# Antibody side chains against a Prunus TF-B3 domain-containing protein

The surface covered by this antibody Fv consisted of a short helix, a neighbouring strand and the surrounding loops of a TF-B3 domain-containing protein from Prunus. Every structure and binding effect described here was computed rather than measured.

Target sequence, possibly a single domain: MVDFALPEDLKMKIVELVGSNVKPTLVRDLTFCEHDFGNRLVLVLPESLSGVPINLKKKQSLTVRMIGPSLNVFDMTLSRSADGGHVLKDWNSVMQIEDFEEGDTVYLWSFKDPGDILWFVMHA

Starting Fv: VH: QVQLVQSGAEVKKPGASVKVSCKAFGYTFFSQPIHWVRQAPGQGLEWVGWIRPRRGKTRYAQKFQGRVTMTRDTSISTAYMELSRLRSDDTAVYYCARQPDNRAVFPFLYWGQGTMVTVSS VL: DIQMTQSPSSVSASVGDRVTIACQASQSVDNSLNWYQQRPGKAPQLLIYKASSLHSGVPSRFSGSGSGTDFTLTINSLQPEDFATYYCQQLATRDLTFGGGTKLEIK

HC and LC mark the binder's heavy and light chains, each numbered sequentially.

## The CDR1 loops and CDR-L3

The first mutant combined HC P33K and LC L91T. The starting Fv had no reliable placement on the target, so neither old residue had assignable contacts. The pair seemed to diminish predicted affinity. The mutant's placement was also uncertain, leaving the loss unexplained.

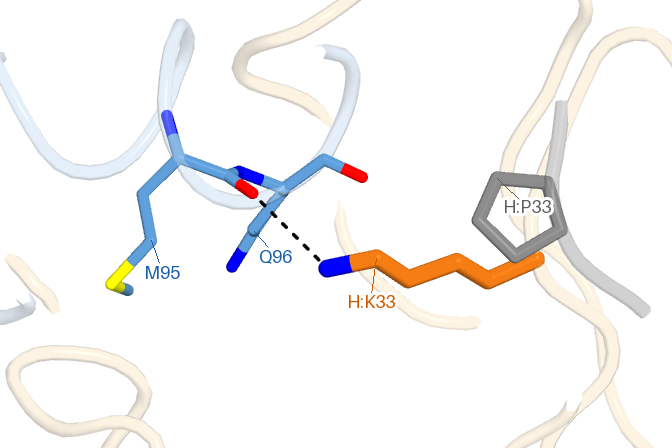
HC P33K near target Met95 and Gln96, with the old side chain gray, the new one orange and target residues blue. Throughout, dashed lines are the polar contacts of just the one model drawn; the discussion ignores those that don't recur across predictions.

LC V29H changed CDR-L1, where the valine's partners were likewise unknown. By the prediction, it probably impaired binding. No trustworthy complex emerged to say why, and the starting Fv remained the parent sequence, the best design so far.

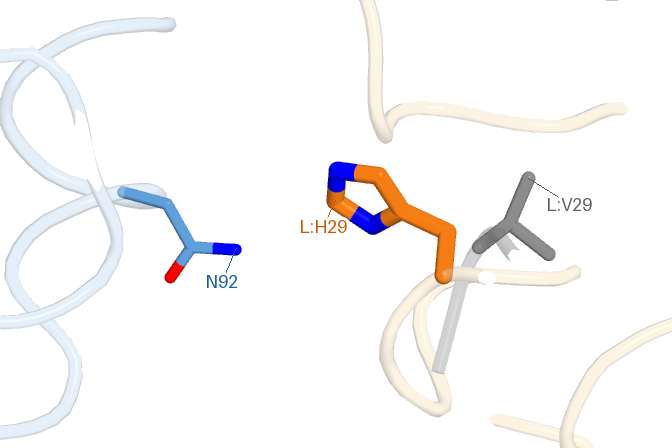
LC V29H near target Asn92, with the old binder laid onto the new pose.

## The helix and the acidic loop

HC R52N and HC Q99F replaced an arginine in CDR-H2 and a glutamine in CDR-H3, both without defined contacts. Provided both were present, the binder's hold was predicted to tighten greatly, and this mutant became the parent sequence. HC Asn52 hydrogen-bonded to the backbone of target Ile97 and rested against target Asp99, while HC Phe99 lay on target Gln96 and Ile97. A short polar group and a hydrophobic ring plausibly anchored the helix end together.

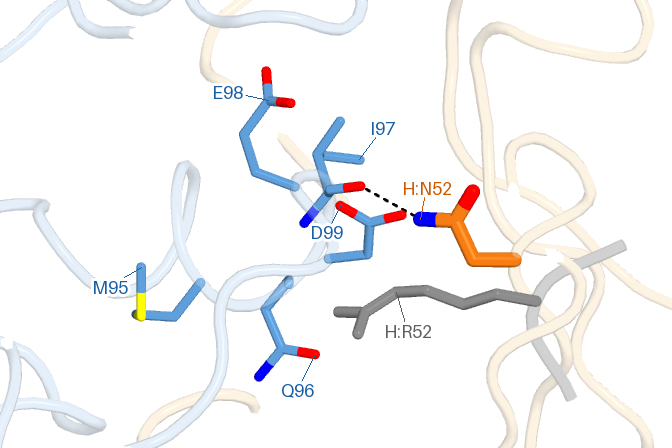
HC R52N beside target Met95 through Asp99.

Next came HC K57R and HC A104N. The lysine had touched target Asp99 and Glu101, bonding to the former's backbone, and the alanine had leaned on target Asp75. The changes rendered the modelled binder stickier and were kept. HC Arg57 retained the backbone bond and added a salt bridge to target Asp104. HC Asn104 met target Phe74 and hydrogen-bonded to target Ser93 and the Asp75 backbone. These gains apparently outweighed lost LC contacts with target Asn39 and Asp90, though neither change was tested alone.

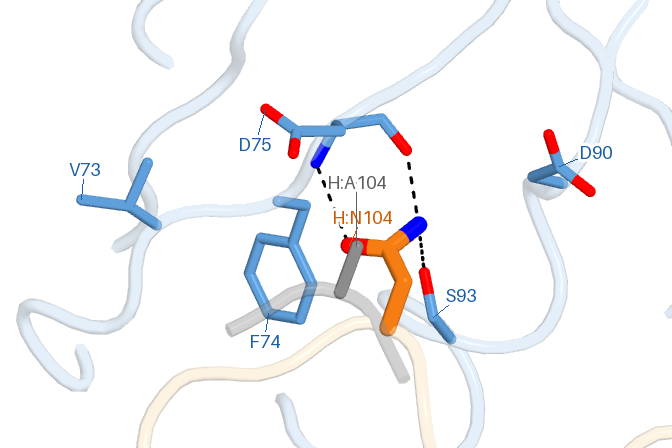
HC A104N among target Val73, Phe74, Asp75, Asp90 and Ser93.

## The strand and the helix face

HC R103P replaced an arginine that only grazed target Val73. It seemed to enhance predicted affinity and was carried forward. The proline settled against target Asn72 and Phe74, although HC Asn104 lost its bond to target Ser93. The compact ring likely suited the aromatic surface and may have stiffened CDR-H3.

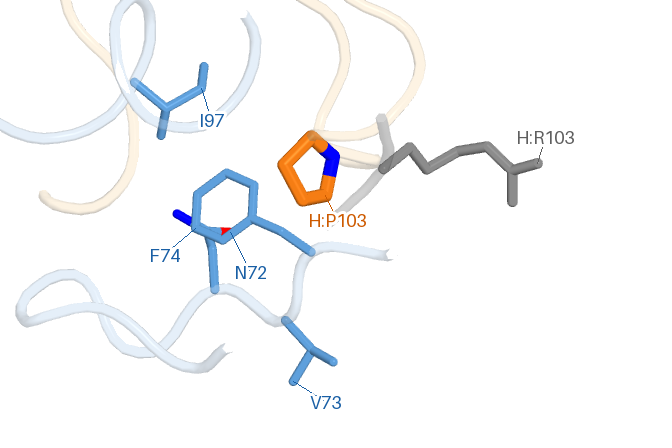
HC R103P with target Asn72, Val73, Phe74 and Ile97.

HC R54Y was paired with LC L91Y. The arginine had touched target Pro69 and formed a salt bridge with target Asp99, and the leucine's backbone had bonded to target Gln96. As modelled, the pair probably impaired binding severely, so it was dropped. HC Tyr54 touched the same partners without the salt bridge. LC Tyr91 kept the backbone bond and pressed on target Asn92, while HC Phe106 shifted from that residue to target Ile97. Lost charge pairing, crowding or both could have been responsible.

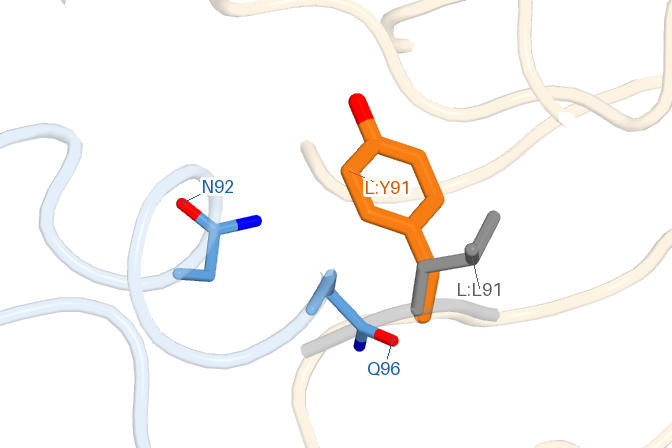
LC L91Y beside target Asn92 and Gln96.

Another mutant carried HC F106L and LC L91T. The phenylalanine had covered target Asn92 and Ser93, and LC Leu91 had offered only its backbone bond. With both changes present, the hold was expected to tighten, making this the parent sequence. HC Leu106 nestled against target Ser93, Gln96 and Ile97. The LC Thr91 backbone bonded to target Asn92 and Gln96, and the HC Pro103 backbone to target Ser93. Smaller side chains may have let the loops sit closer to the helix.

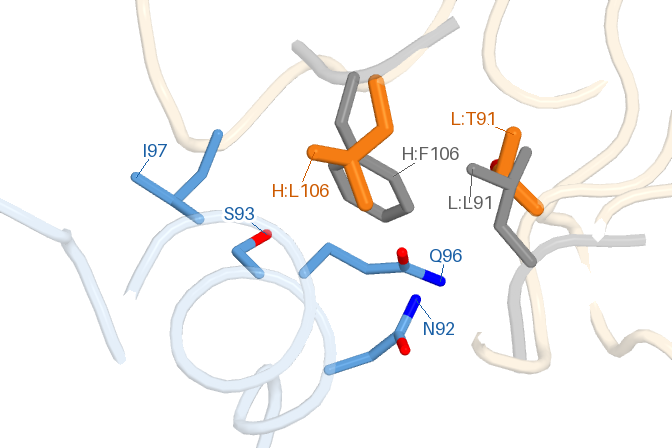
HC F106L and LC L91T against target Asn92, Ser93, Gln96 and Ile97.

## The rim and the acidic patch

HC V105I and LC N31D altered residues with no lasting target contact. They rendered the binder no more or less sticky in the prediction and were not kept. Neither replacement engaged the target steadily, which presumably explained the indifference.

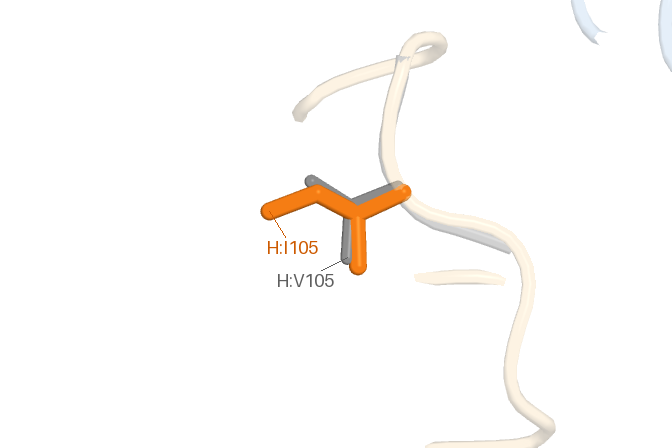
HC V105I, with no target residue close enough to draw.

HC R55S and HC R57N replaced arginines that each bonded to the backbone of target Asp99 and paired with target Asp104. HC Arg55 had also formed a salt bridge with target Asp99. The changes seemed to diminish computed affinity and were discarded. Both new residues hydrogen-bonded to target Asp99, but the salt bridges disappeared, including that of HC Arg54. Neutral donors were apparently weak substitutes for positive charge here.

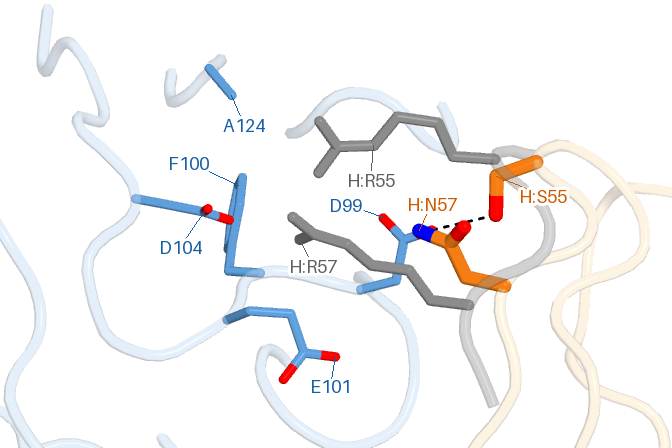
HC R55S and HC R57N facing target Asp99, Phe100, Glu101, Asp104 and Ala124.

HC R57W came with LC L96D. The arginine had engaged target Asp99, Glu101 and Asp104, whereas the leucine merely brushed target Gln96. The pair probably impaired binding, by a large predicted margin, and the parent sequence stood. LC Asp96 gained a hydrogen bond to target Gln96, but HC Trp57 only rested on target Asp99, which also lost its salt bridge to HC Arg54 and its backbone bond to HC Arg55. Disruption of this network was a likely cost, though the new carboxylate may have contributed.

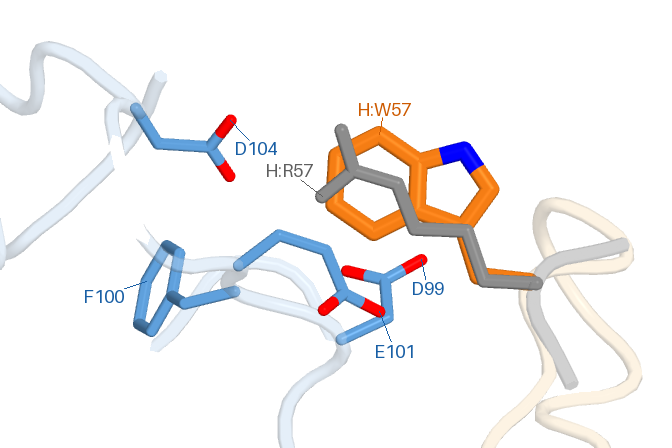
HC R57W near target Asp99, Phe100, Glu101 and Asp104.

## CDR-H3 and its neighbours

HC P103Y and LC A92G were tried together. The proline had sat on target Asn72 and Phe74 with its backbone bonded to target Ser93, and the alanine had skimmed target Asn92 and Gln96. With these changes, the predicted hold loosened, and neither was retained. HC Tyr103 kept the backbone bond but lay on target Val73 and Phe74, while LC Gly92 made only glancing contacts. Losing proline and adding glycine could each have made a loop floppier.

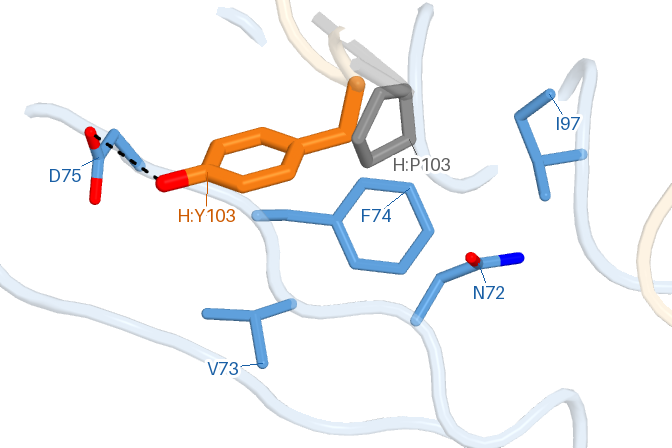
HC P103Y alongside target Asn72 through Asp75 and Ile97.

HC S31W and HC L106R replaced a serine whose backbone bonded to target Asn72 and the leucine seated on target Ser93, Gln96 and Ile97. They rendered the modelled binder far less sticky and were dropped. The mutant could not be placed reliably, so contacts offered no explanation. Burying a charge against the helix or wedging a large ring beside the strand might have been at fault.

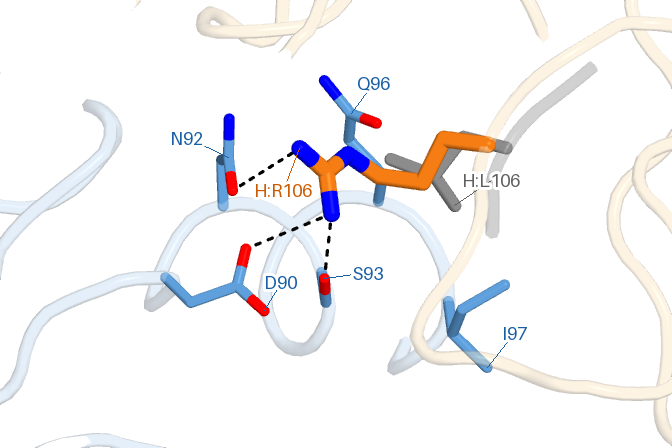
HC L106R with target Asp90, Asn92, Ser93, Gln96 and Ile97.

HC L106I and LC T91S changed that same leucine and the threonine whose backbone bonded to target Asn92 and Gln96. They seemed to leave predicted affinity intact, and the parent sequence stayed. HC Ile106 kept the helix contacts and added target Asn92, and LC Ser91 preserved the backbone bonds, though HC Pro103 lost its bond to target Ser93. Similar side chains apparently did similar work.

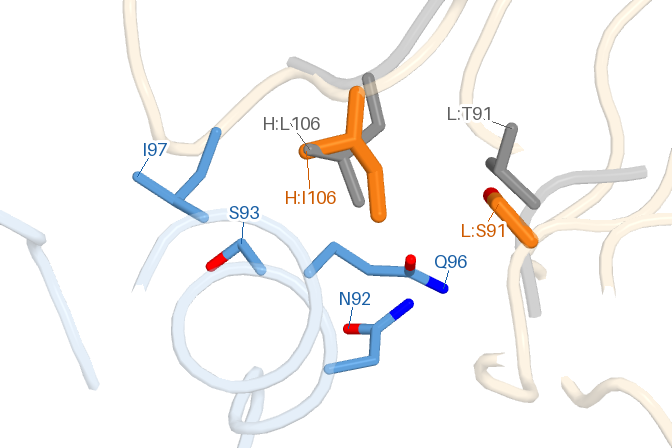
HC L106I and LC T91S against target Asn92, Ser93, Gln96 and Ile97.

HC N52R was combined with HC P103Y. The asparagine had held target Ile97 and Asp99, and the proline target Asn72, Phe74 and Ser93. By the computation, the pair probably impaired binding greatly, and it was set aside. HC Arg52 bonded to the backbones of target Met95, Glu98 and Phe100 and paired with target Glu101. However, HC Arg54 lost its salt bridge, and HC Tyr103 lacked the bond to target Ser93. The long arginine may have made its contacts at its neighbours' expense, although its effect was not isolated.

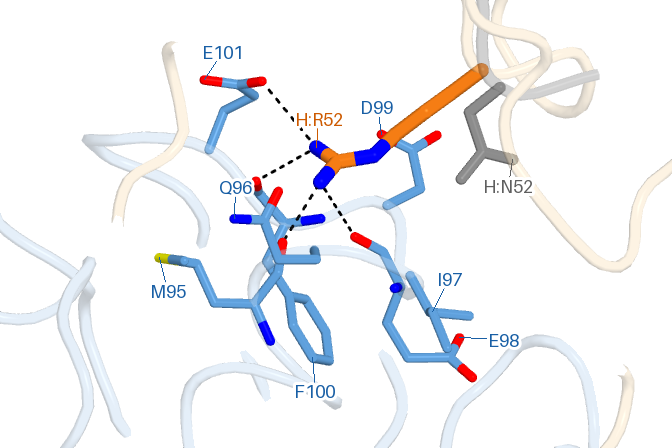
HC N52R beside target Met95 through Glu101.

HC R54N and HC N104K replaced the arginine on target Pro69 and Asp99 and the asparagine bonded to the backbone of target Asp75. Given both changes, the hold was predicted to loosen, so neither was kept. HC Asn54 touched target Asp99 without a salt bridge, and HC Lys104 scarcely reached target Asp75 and Ser93. Either lost interaction could have mattered, and placing lysine near an aspartate did not produce a new ion pair.

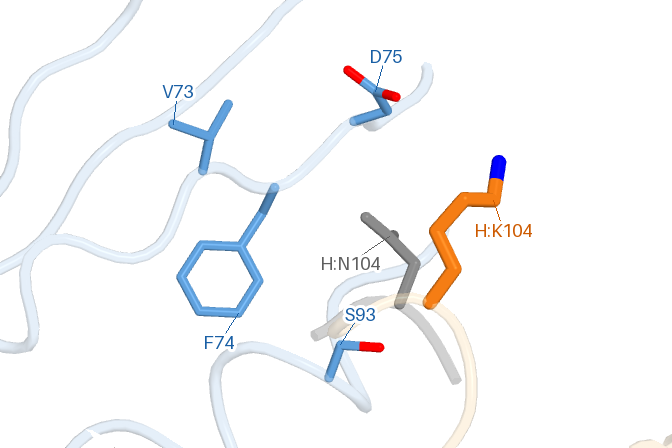
HC N104K near target Val73, Phe74, Asp75 and Ser93.

## The whole interface

The best-ranked variant carried HC R52N, K57R, Q99F, R103P, A104N and F106L, plus LC L91T. It had a confidently modelled interface and was predicted to bind far better than the starting Fv.

Its sequence: VH: QVQLVQSGAEVKKPGASVKVSCKAFGYTFFSQPIHWVRQAPGQGLEWVGWINPRRGRTRYAQKFQGRVTMTRDTSISTAYMELSRLRSDDTAVYYCARFPDNPNVLPFLYWGQGTMVTVSS VL: DIQMTQSPSSVSASVGDRVTIACQASQSVDNSLNWYQQRPGKAPQLLIYKASSLHSGVPSRFSGSGSGTDFTLTINSLQPEDFATYYCQQTATRDLTFGGGTKLEIK

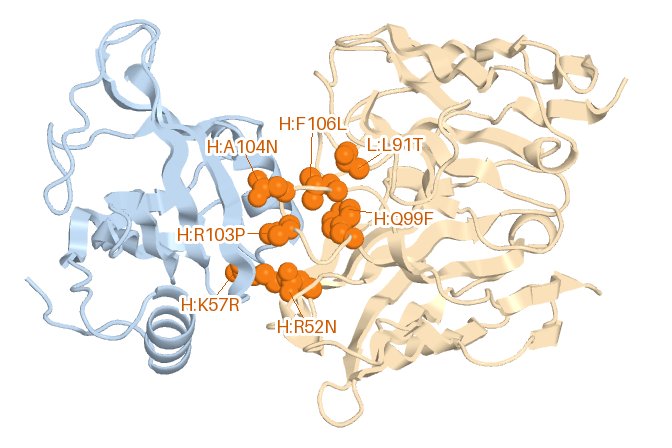
The final complex, with the target pale blue, the binder pale orange and side chains that differ from the start as orange spheres.

On the helix around target Gln96 and Ile97, the predictions favored hydrophobic cover from HC Pro33, HC Phe99 and leucine or isoleucine at HC 106, with a small threonine or serine at LC 91 bonding through its backbone. Along the strand, they favored HC Pro103 against target Phe74 and HC Asn104 bonded to the target backbone. At the acidic patch, they preferred arginines at HC 54, 55 and 57 beside a short HC Asn52, with LC Arg94 meeting target Glu101.

Most changes came in pairs, so individual warnings remained tentative. The predictions disfavored mutants that neutralized those CDR-H2 arginines, put charge at HC 104 or 106, or placed bulky side chains at HC 52, HC 103 or LC 91, even when new contacts appeared.